Client: How can a binder cover a surface that mixes nonpolar patches with charged side chains and exposed backbone? The target is a Fur family transcriptional regulator from Flammeovirgaceae, and the binder is a helical minibinder of 82 residues.

Target sequence: MSAQKAIKLLKEKKKRVTEPRVALLNFLMSRPKAYPLNDIVDALCVPVDRVTIYRALHTFEEIDLVVRMVDFKGVCHYMFKHDIHLDGGAHPHLRCRGCGTIICLPDLPNEYLEKLERFKIEDIYFLMEGLCPNCLPSC

Starting design: GLEEEKRRALRKYRRLKESFNELASGFRQTKEKEDKRIYKLMLRSVSKVMTETIKKLRRHGFEDAANELEKMKAIIKEILKQ

Co-folded model of the target and the binder:
Amino acid sequence: MSAQKAIKLLKEKKKRVTEPRVALLNFLMSRPKAYPLNDIVDALCVPVDRVTIYRALHTFEEIDLVVRMVDFKGVCHYMFKHDIHLDGGAHPHLRCRGCGTIICLPDLPNEYLEKLERFKIEDIYFLMEGLCPNCLPSC
Amino acid sequence: GLEEEKRRALRKYRRLKESFNELASGFRQTKEKEDKRIYKLMLRSVSKVMTETIKKLRRHGFEDAANELEKMKAIIKEILKQ
């Protein structure tokens, strides 16, 4: 994964290309995981404070580069939004407690979605927690 | 605890090494002048974090990793002169 992809995305979104933004975006783009703020700050290779990273994450969330997920303990996790043209998660996600990887799950059945047509559903936040196939015990 | 501090230091060392390799390669390949400036700023930041990480690595006895980061810092210094 190259920092050039992060620079390109910032230019496409008409955002100022700054070192913290490039470093943060490049970090998230190269990892198929969601991270809480403290883990991101700890992992980055730039000497910037927590407030700067928090502000950059919120900017990325506003322009649909990053998805914010809240776990059952109320902790926010952030990951790069790999499907850039979708409506913000019409499908559920699984957070694996074993490896921390977030996996996209199949779409909700059309039959169920049809029952919801009388509502105006603007966003779906559907996070499951458990174990991915790689972390399941054998037998 | 002490073991968690050791693991965190080694994780940071690996991330710094990976970042250095990517950024140094990107700097050499990038043709846009303003993009080269961003790479230089990022390499300077990586060098600063390397300095702090070297201290932690040596505190925990990881001398080979610390020495490797020192060599990378020297290379960054040469890149920043360009």

Consultant: It has to bury nonpolar surface while giving partners to polar groups that lose their water. All structures and outcomes here are computed, with no experiment behind them. Each trial makes replacements in the working design, the best binder so far, and is compared with it.

Client: What does E22->I do in the binder's first helix?

Consultant: The modelled interface deteriorates. Glutamate hydrogen-bonds to target N26 and the backbone of target S2 and A3. Isoleucine's side chain cannot form such bonds and only grazes target M1 and A3, so E22 stays.

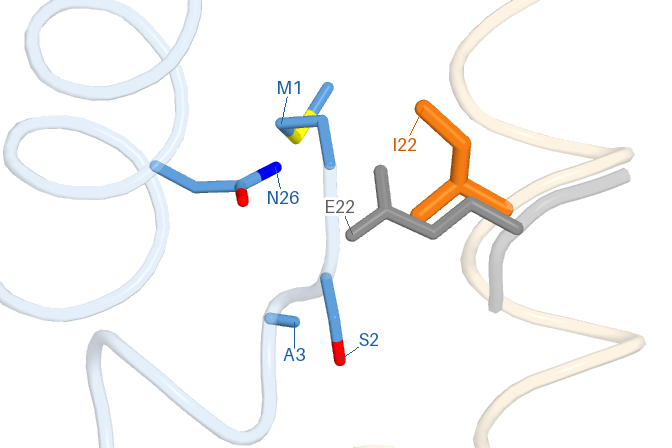
E22->I near target M1, S2, A3 and N26, with the old side chain gray, the new one orange and target residues blue. Only one of the repeated predictions is pictured each time, with dashes for its possible hydrogen bonds; some don't hold up in repeat predictions, and the text doesn't count them.

Client: And K48->E, in the second helix?

Consultant: Predicted binding is about the same. Either side chain only brushes target P47, which may be why reversing the charge matters little. K48 is retained.

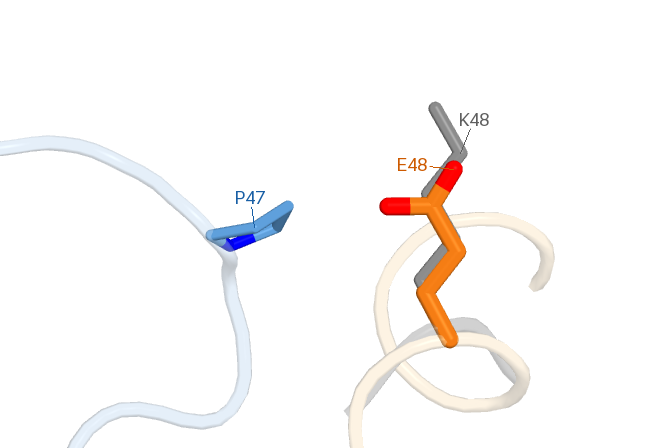
K48->E beside target P47.

Client: What about K12->L, L16->F and T30->I together?

Consultant: The combination is expected to hurt and is dropped. In the first helix, K12 hydrogen-bonds to the backbone of target D42 and L44, and L16 rests on target C45; loop residue T30 hydrogen-bonds to target Q4. The variant cannot be placed reliably, and no single replacement can be blamed.

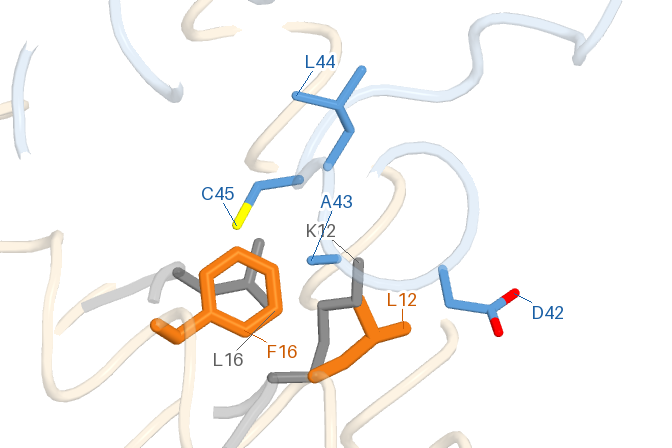
K12->L and L16->F with target D42, A43, L44 and C45.

Client: How does E22->R fare?

Consultant: It is predicted to bind worse, with no dependable binding geometry. Arginine is long and donates hydrogen bonds, whereas the backbone at target S2 and A3, where a helix begins, probably wants an acceptor. E22 remains.

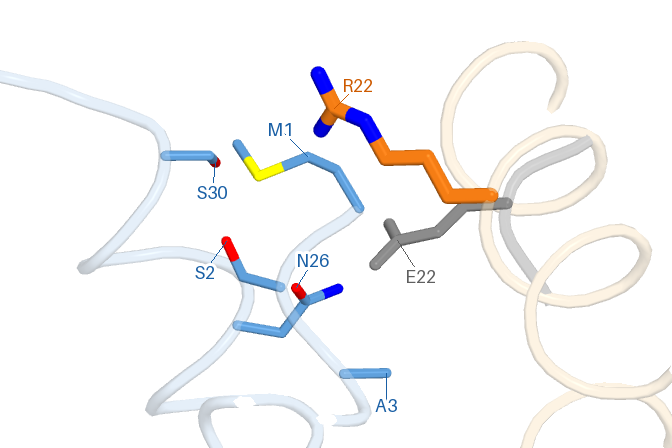
E22->R with target M1, S2, A3, N26 and S30.

Client: What happens with I38->M, in the second helix?

Consultant: The modelled interaction gets stronger, and M38 enters the working design. Isoleucine lies against target V17, while the longer, flexible methionine reaches target I7, E19 and V22, plausibly filling the space better. Elsewhere, binder E34 gains a salt bridge to target K11, and binder E22 loses its bond to target A3.

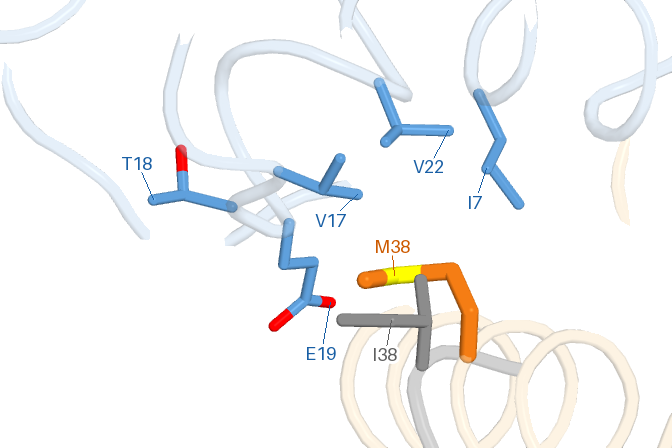
I38->M among target I7, V17, T18, E19 and V22.

Client: And V49->S, further along that helix?

Consultant: The modelled interaction weakens, so V49 stays. Valine covers target C45 and V46, while the small, polar serine hardly reaches C45, suggesting that this loop needs nonpolar cover. Binder E22 regains its bond to target A3, but binder T30 and E34 lose their links to target Q4 and K11.

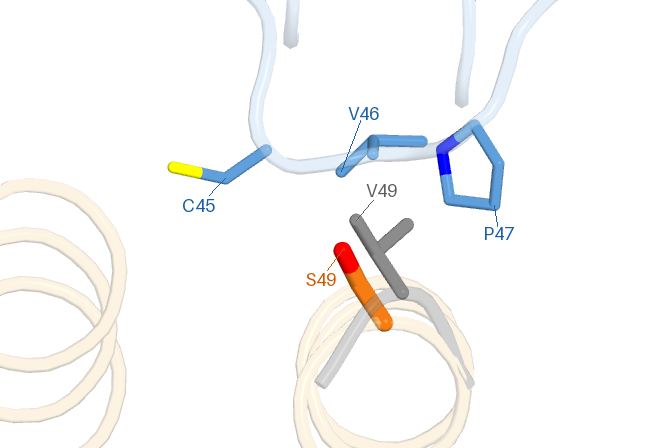
V49->S beside target C45, V46 and P47.

Client: What does E22->D do?

Consultant: The modelled interface improves, and D22 is carried forward. By now glutamate hydrogen-bonds only to target N26. Aspartate keeps that bond, sits against target S2 and bonds to the backbone of target A3, so the shorter side chain seems to position the same charge better. Binder Y39 also takes over from M38 against target I7, while the T30 and E34 links are lost.

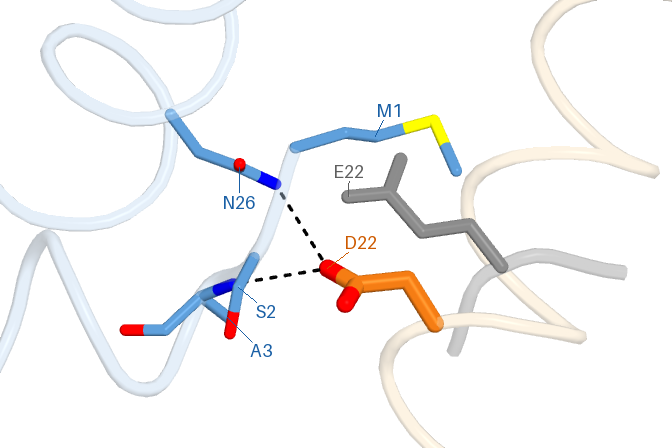
E22->D near target M1, S2, A3 and N26.

Client: How about M38->N?

Consultant: This replacement is expected to hurt, and M38 stays. Methionine now spans target V17, T18 and E19, of which the shorter, polar asparagine keeps only V17. Binder M42 also loses target A23, and binder S45 loses target E19 and V46. Although binder V49 gains target P47, the helix appears less well seated.

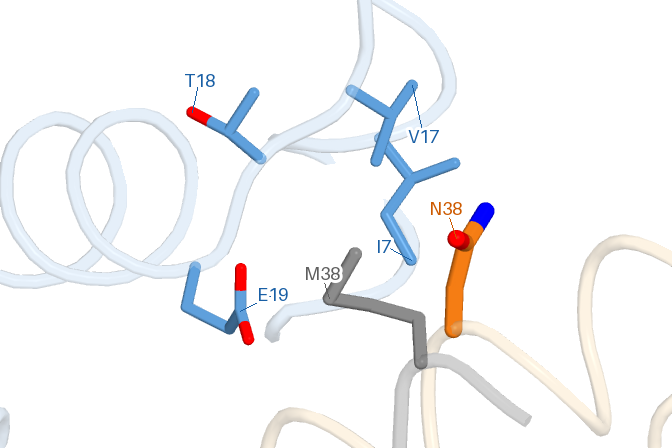
M38->N with target I7, V17, T18 and E19.

Client: What about V46->T, in the binder's second helix?

Consultant: The modelled interface is essentially unchanged. The two side chains have similar shapes and both only skim target C45, so the added hydroxyl seems to have little to do. Valine is kept.

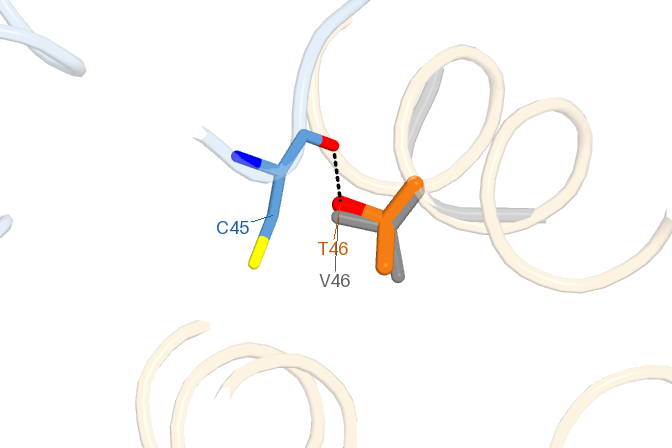
Binder V46->T beside target C45.

Client: And L41->M, on the same helix?

Consultant: Predicted binding holds level. Both nonpolar side chains lean on target E19, and methionine finds no new partner. L41 remains.

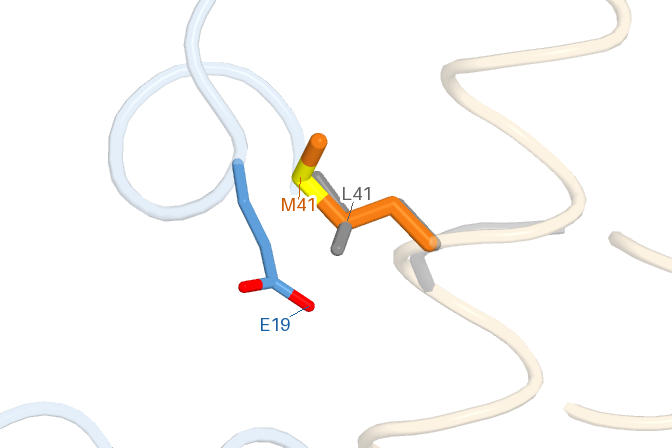
L41->M beside target E19.

Client: What comes of D35->V, earlier in that helix?

Consultant: The variant is predicted to bind worse, so D35 stays. Its salt bridge with target K11 gives way to valine's contact with target Q4. Binder E34 picks up K11, apparently without making up the loss. Binder D22 also loses its bond to target A3, and binder M38 shifts from target V17 and T18 to I7 and V22, so charge may not be the only cause.

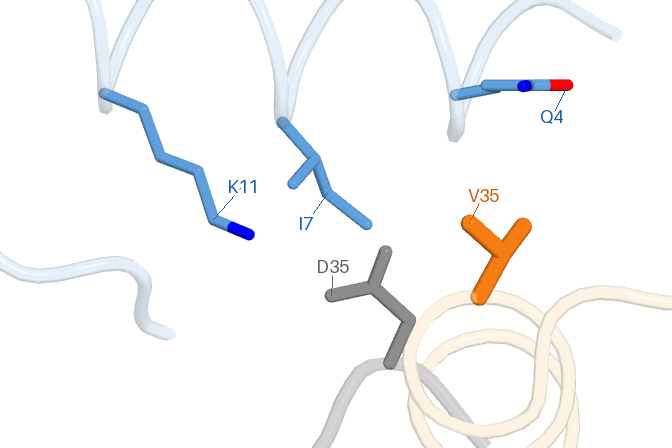
D35->V with target Q4, I7 and K11.

Client: What about L16->V, L41->G and S45->M together?

Consultant: The modelled interface deteriorates sharply, and all are discarded. In the working design, L16 meets target C45, L41 meets target E19, and S45 hydrogen-bonds to E19 while fitting against target V46 and P47. No trustworthy arrangement emerges for the variant. Methionine might crowd the site and glycine might loosen the helix, but the effects cannot be separated.

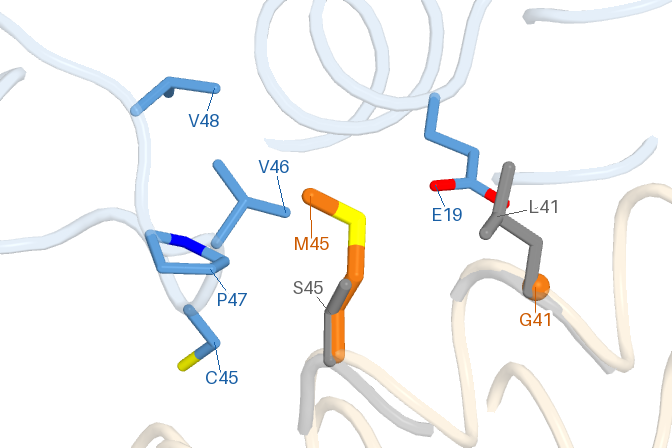
S45->M and L41->G with target E19, C45, V46, P47 and V48.

Client: How does E18->D fare, in the first helix?

Consultant: It is expected neither to help nor to hurt, and E18 is kept. Glutamate forms a salt bridge with target R31, while aspartate has no lasting contact. That bridge may contribute little, though the contacts do not show why.

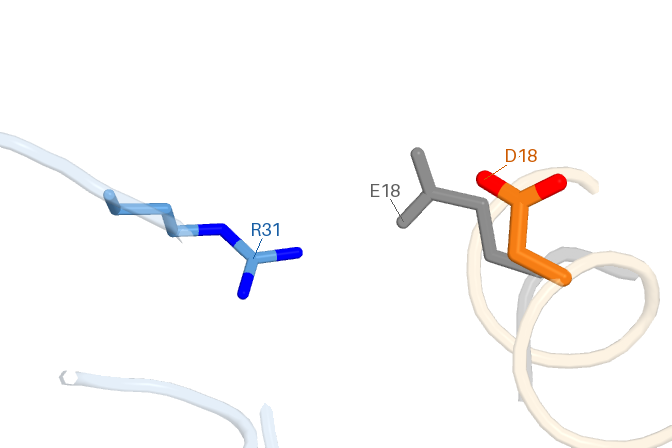
E18->D near target R31.

Client: And M42->L, in the second helix?

Consultant: The modelled interaction gets weaker, so M42 stays. Methionine lies across target E19, V22 and A23, while leucine misses A23. Binder L41 also loses target E19, although binder M38 and Y39 gain target V22 and A3, respectively. The longer, unbranched side chain probably fits this surface better.

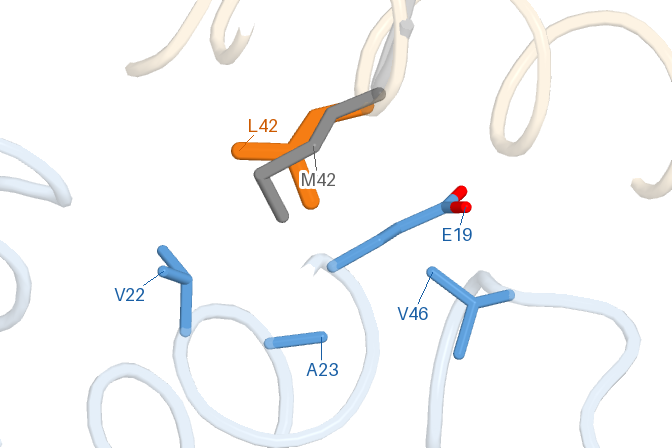
M42->L with target E19, V22, A23 and V46.

Client: What do M38->F, L41->S and A66->V do together?

Consultant: This variant is predicted to bind better and becomes the working design. Phenylalanine keeps methionine's contacts with target V17, T18 and E19 and adds I7 and V22. Serine trades leucine's packing against target E19 for a hydrogen bond. Position 66, in the third helix, has no persistent target contact before or after. Binder V46 settles onto target C45, while binder Y39 loses a bond to the backbone of target Q4. The broad ring and the new hydrogen bond are both plausible causes, but no replacement is isolated.

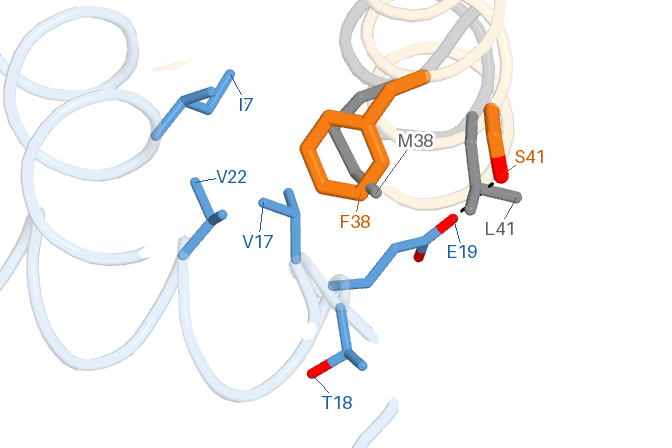
M38->F and L41->S among target I7, V17, T18, E19 and V22.

Client: What does binder V46->T do in this setting?

Consultant: The modelled interaction is about as strong as before. Valine's packing against target C45 becomes a hydrogen bond to its backbone, and binder K48 gains contact with target P47. It looks like an even exchange, and valine stays.

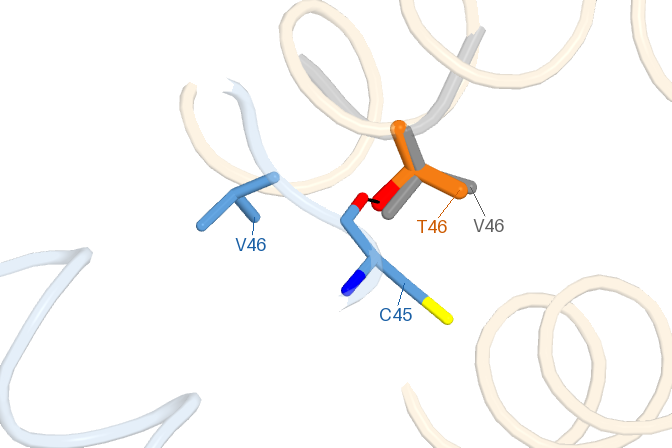
Binder V46->T with target C45 and V46.

Client: Which design comes out best overall?

Consultant: The one that differs from the start by E22->D, I38->F, L41->S and A66->V. It is predicted to bind far better than the starting design, and its interface is modelled with confidence.

Final design: GLEEEKRRALRKYRRLKESFNDLASGFRQTKEKEDKRFYKSMLRSVSKVMTETIKKLRRHGFEDAVNELEKMKAIIKEILKQ

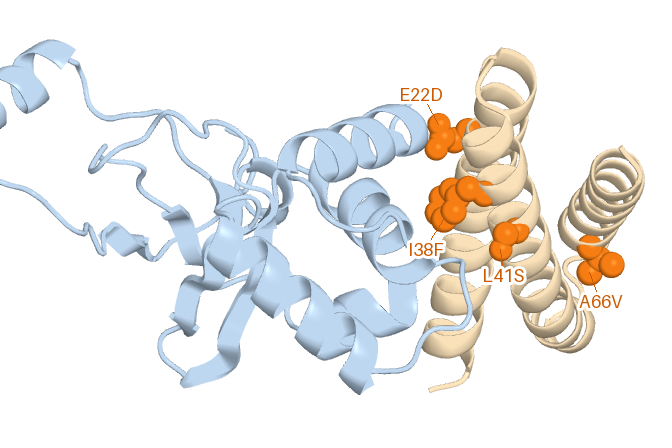
The whole final complex, with the target pale blue, the binder pale orange and side chains that differ from the start as orange spheres.

Client: So what does this target want from a binder?

Consultant: The predictions favor a nonpolar face on the binder's second helix, supported by polar anchors. Position 38 suits a large nonpolar side chain over the target patch formed by I7, V17, T18, E19 and V22: methionine outperforms isoleucine and asparagine, and phenylalanine belongs to the best combination. Methionine is preferred to leucine at 42, and valine to serine at 49, against the target loop from C45 to P47.

For anchors, they favor a short acidic residue at binder position 22, by the backbone of target S2 and A3, and aspartate at 35, facing target K11. Binder S41 and S45 hydrogen-bond to target E19, while binder K12 and L16 hold the target stretch from D42 to C45, though the evidence for these residues comes only from combined replacements.

Binder positions 18, 46 and 48 tolerate the replacements tried. The predictions argue against isoleucine or arginine at 22, small polar residues at 38 or 49, and exchanging the charge at 35 for a nonpolar side chain.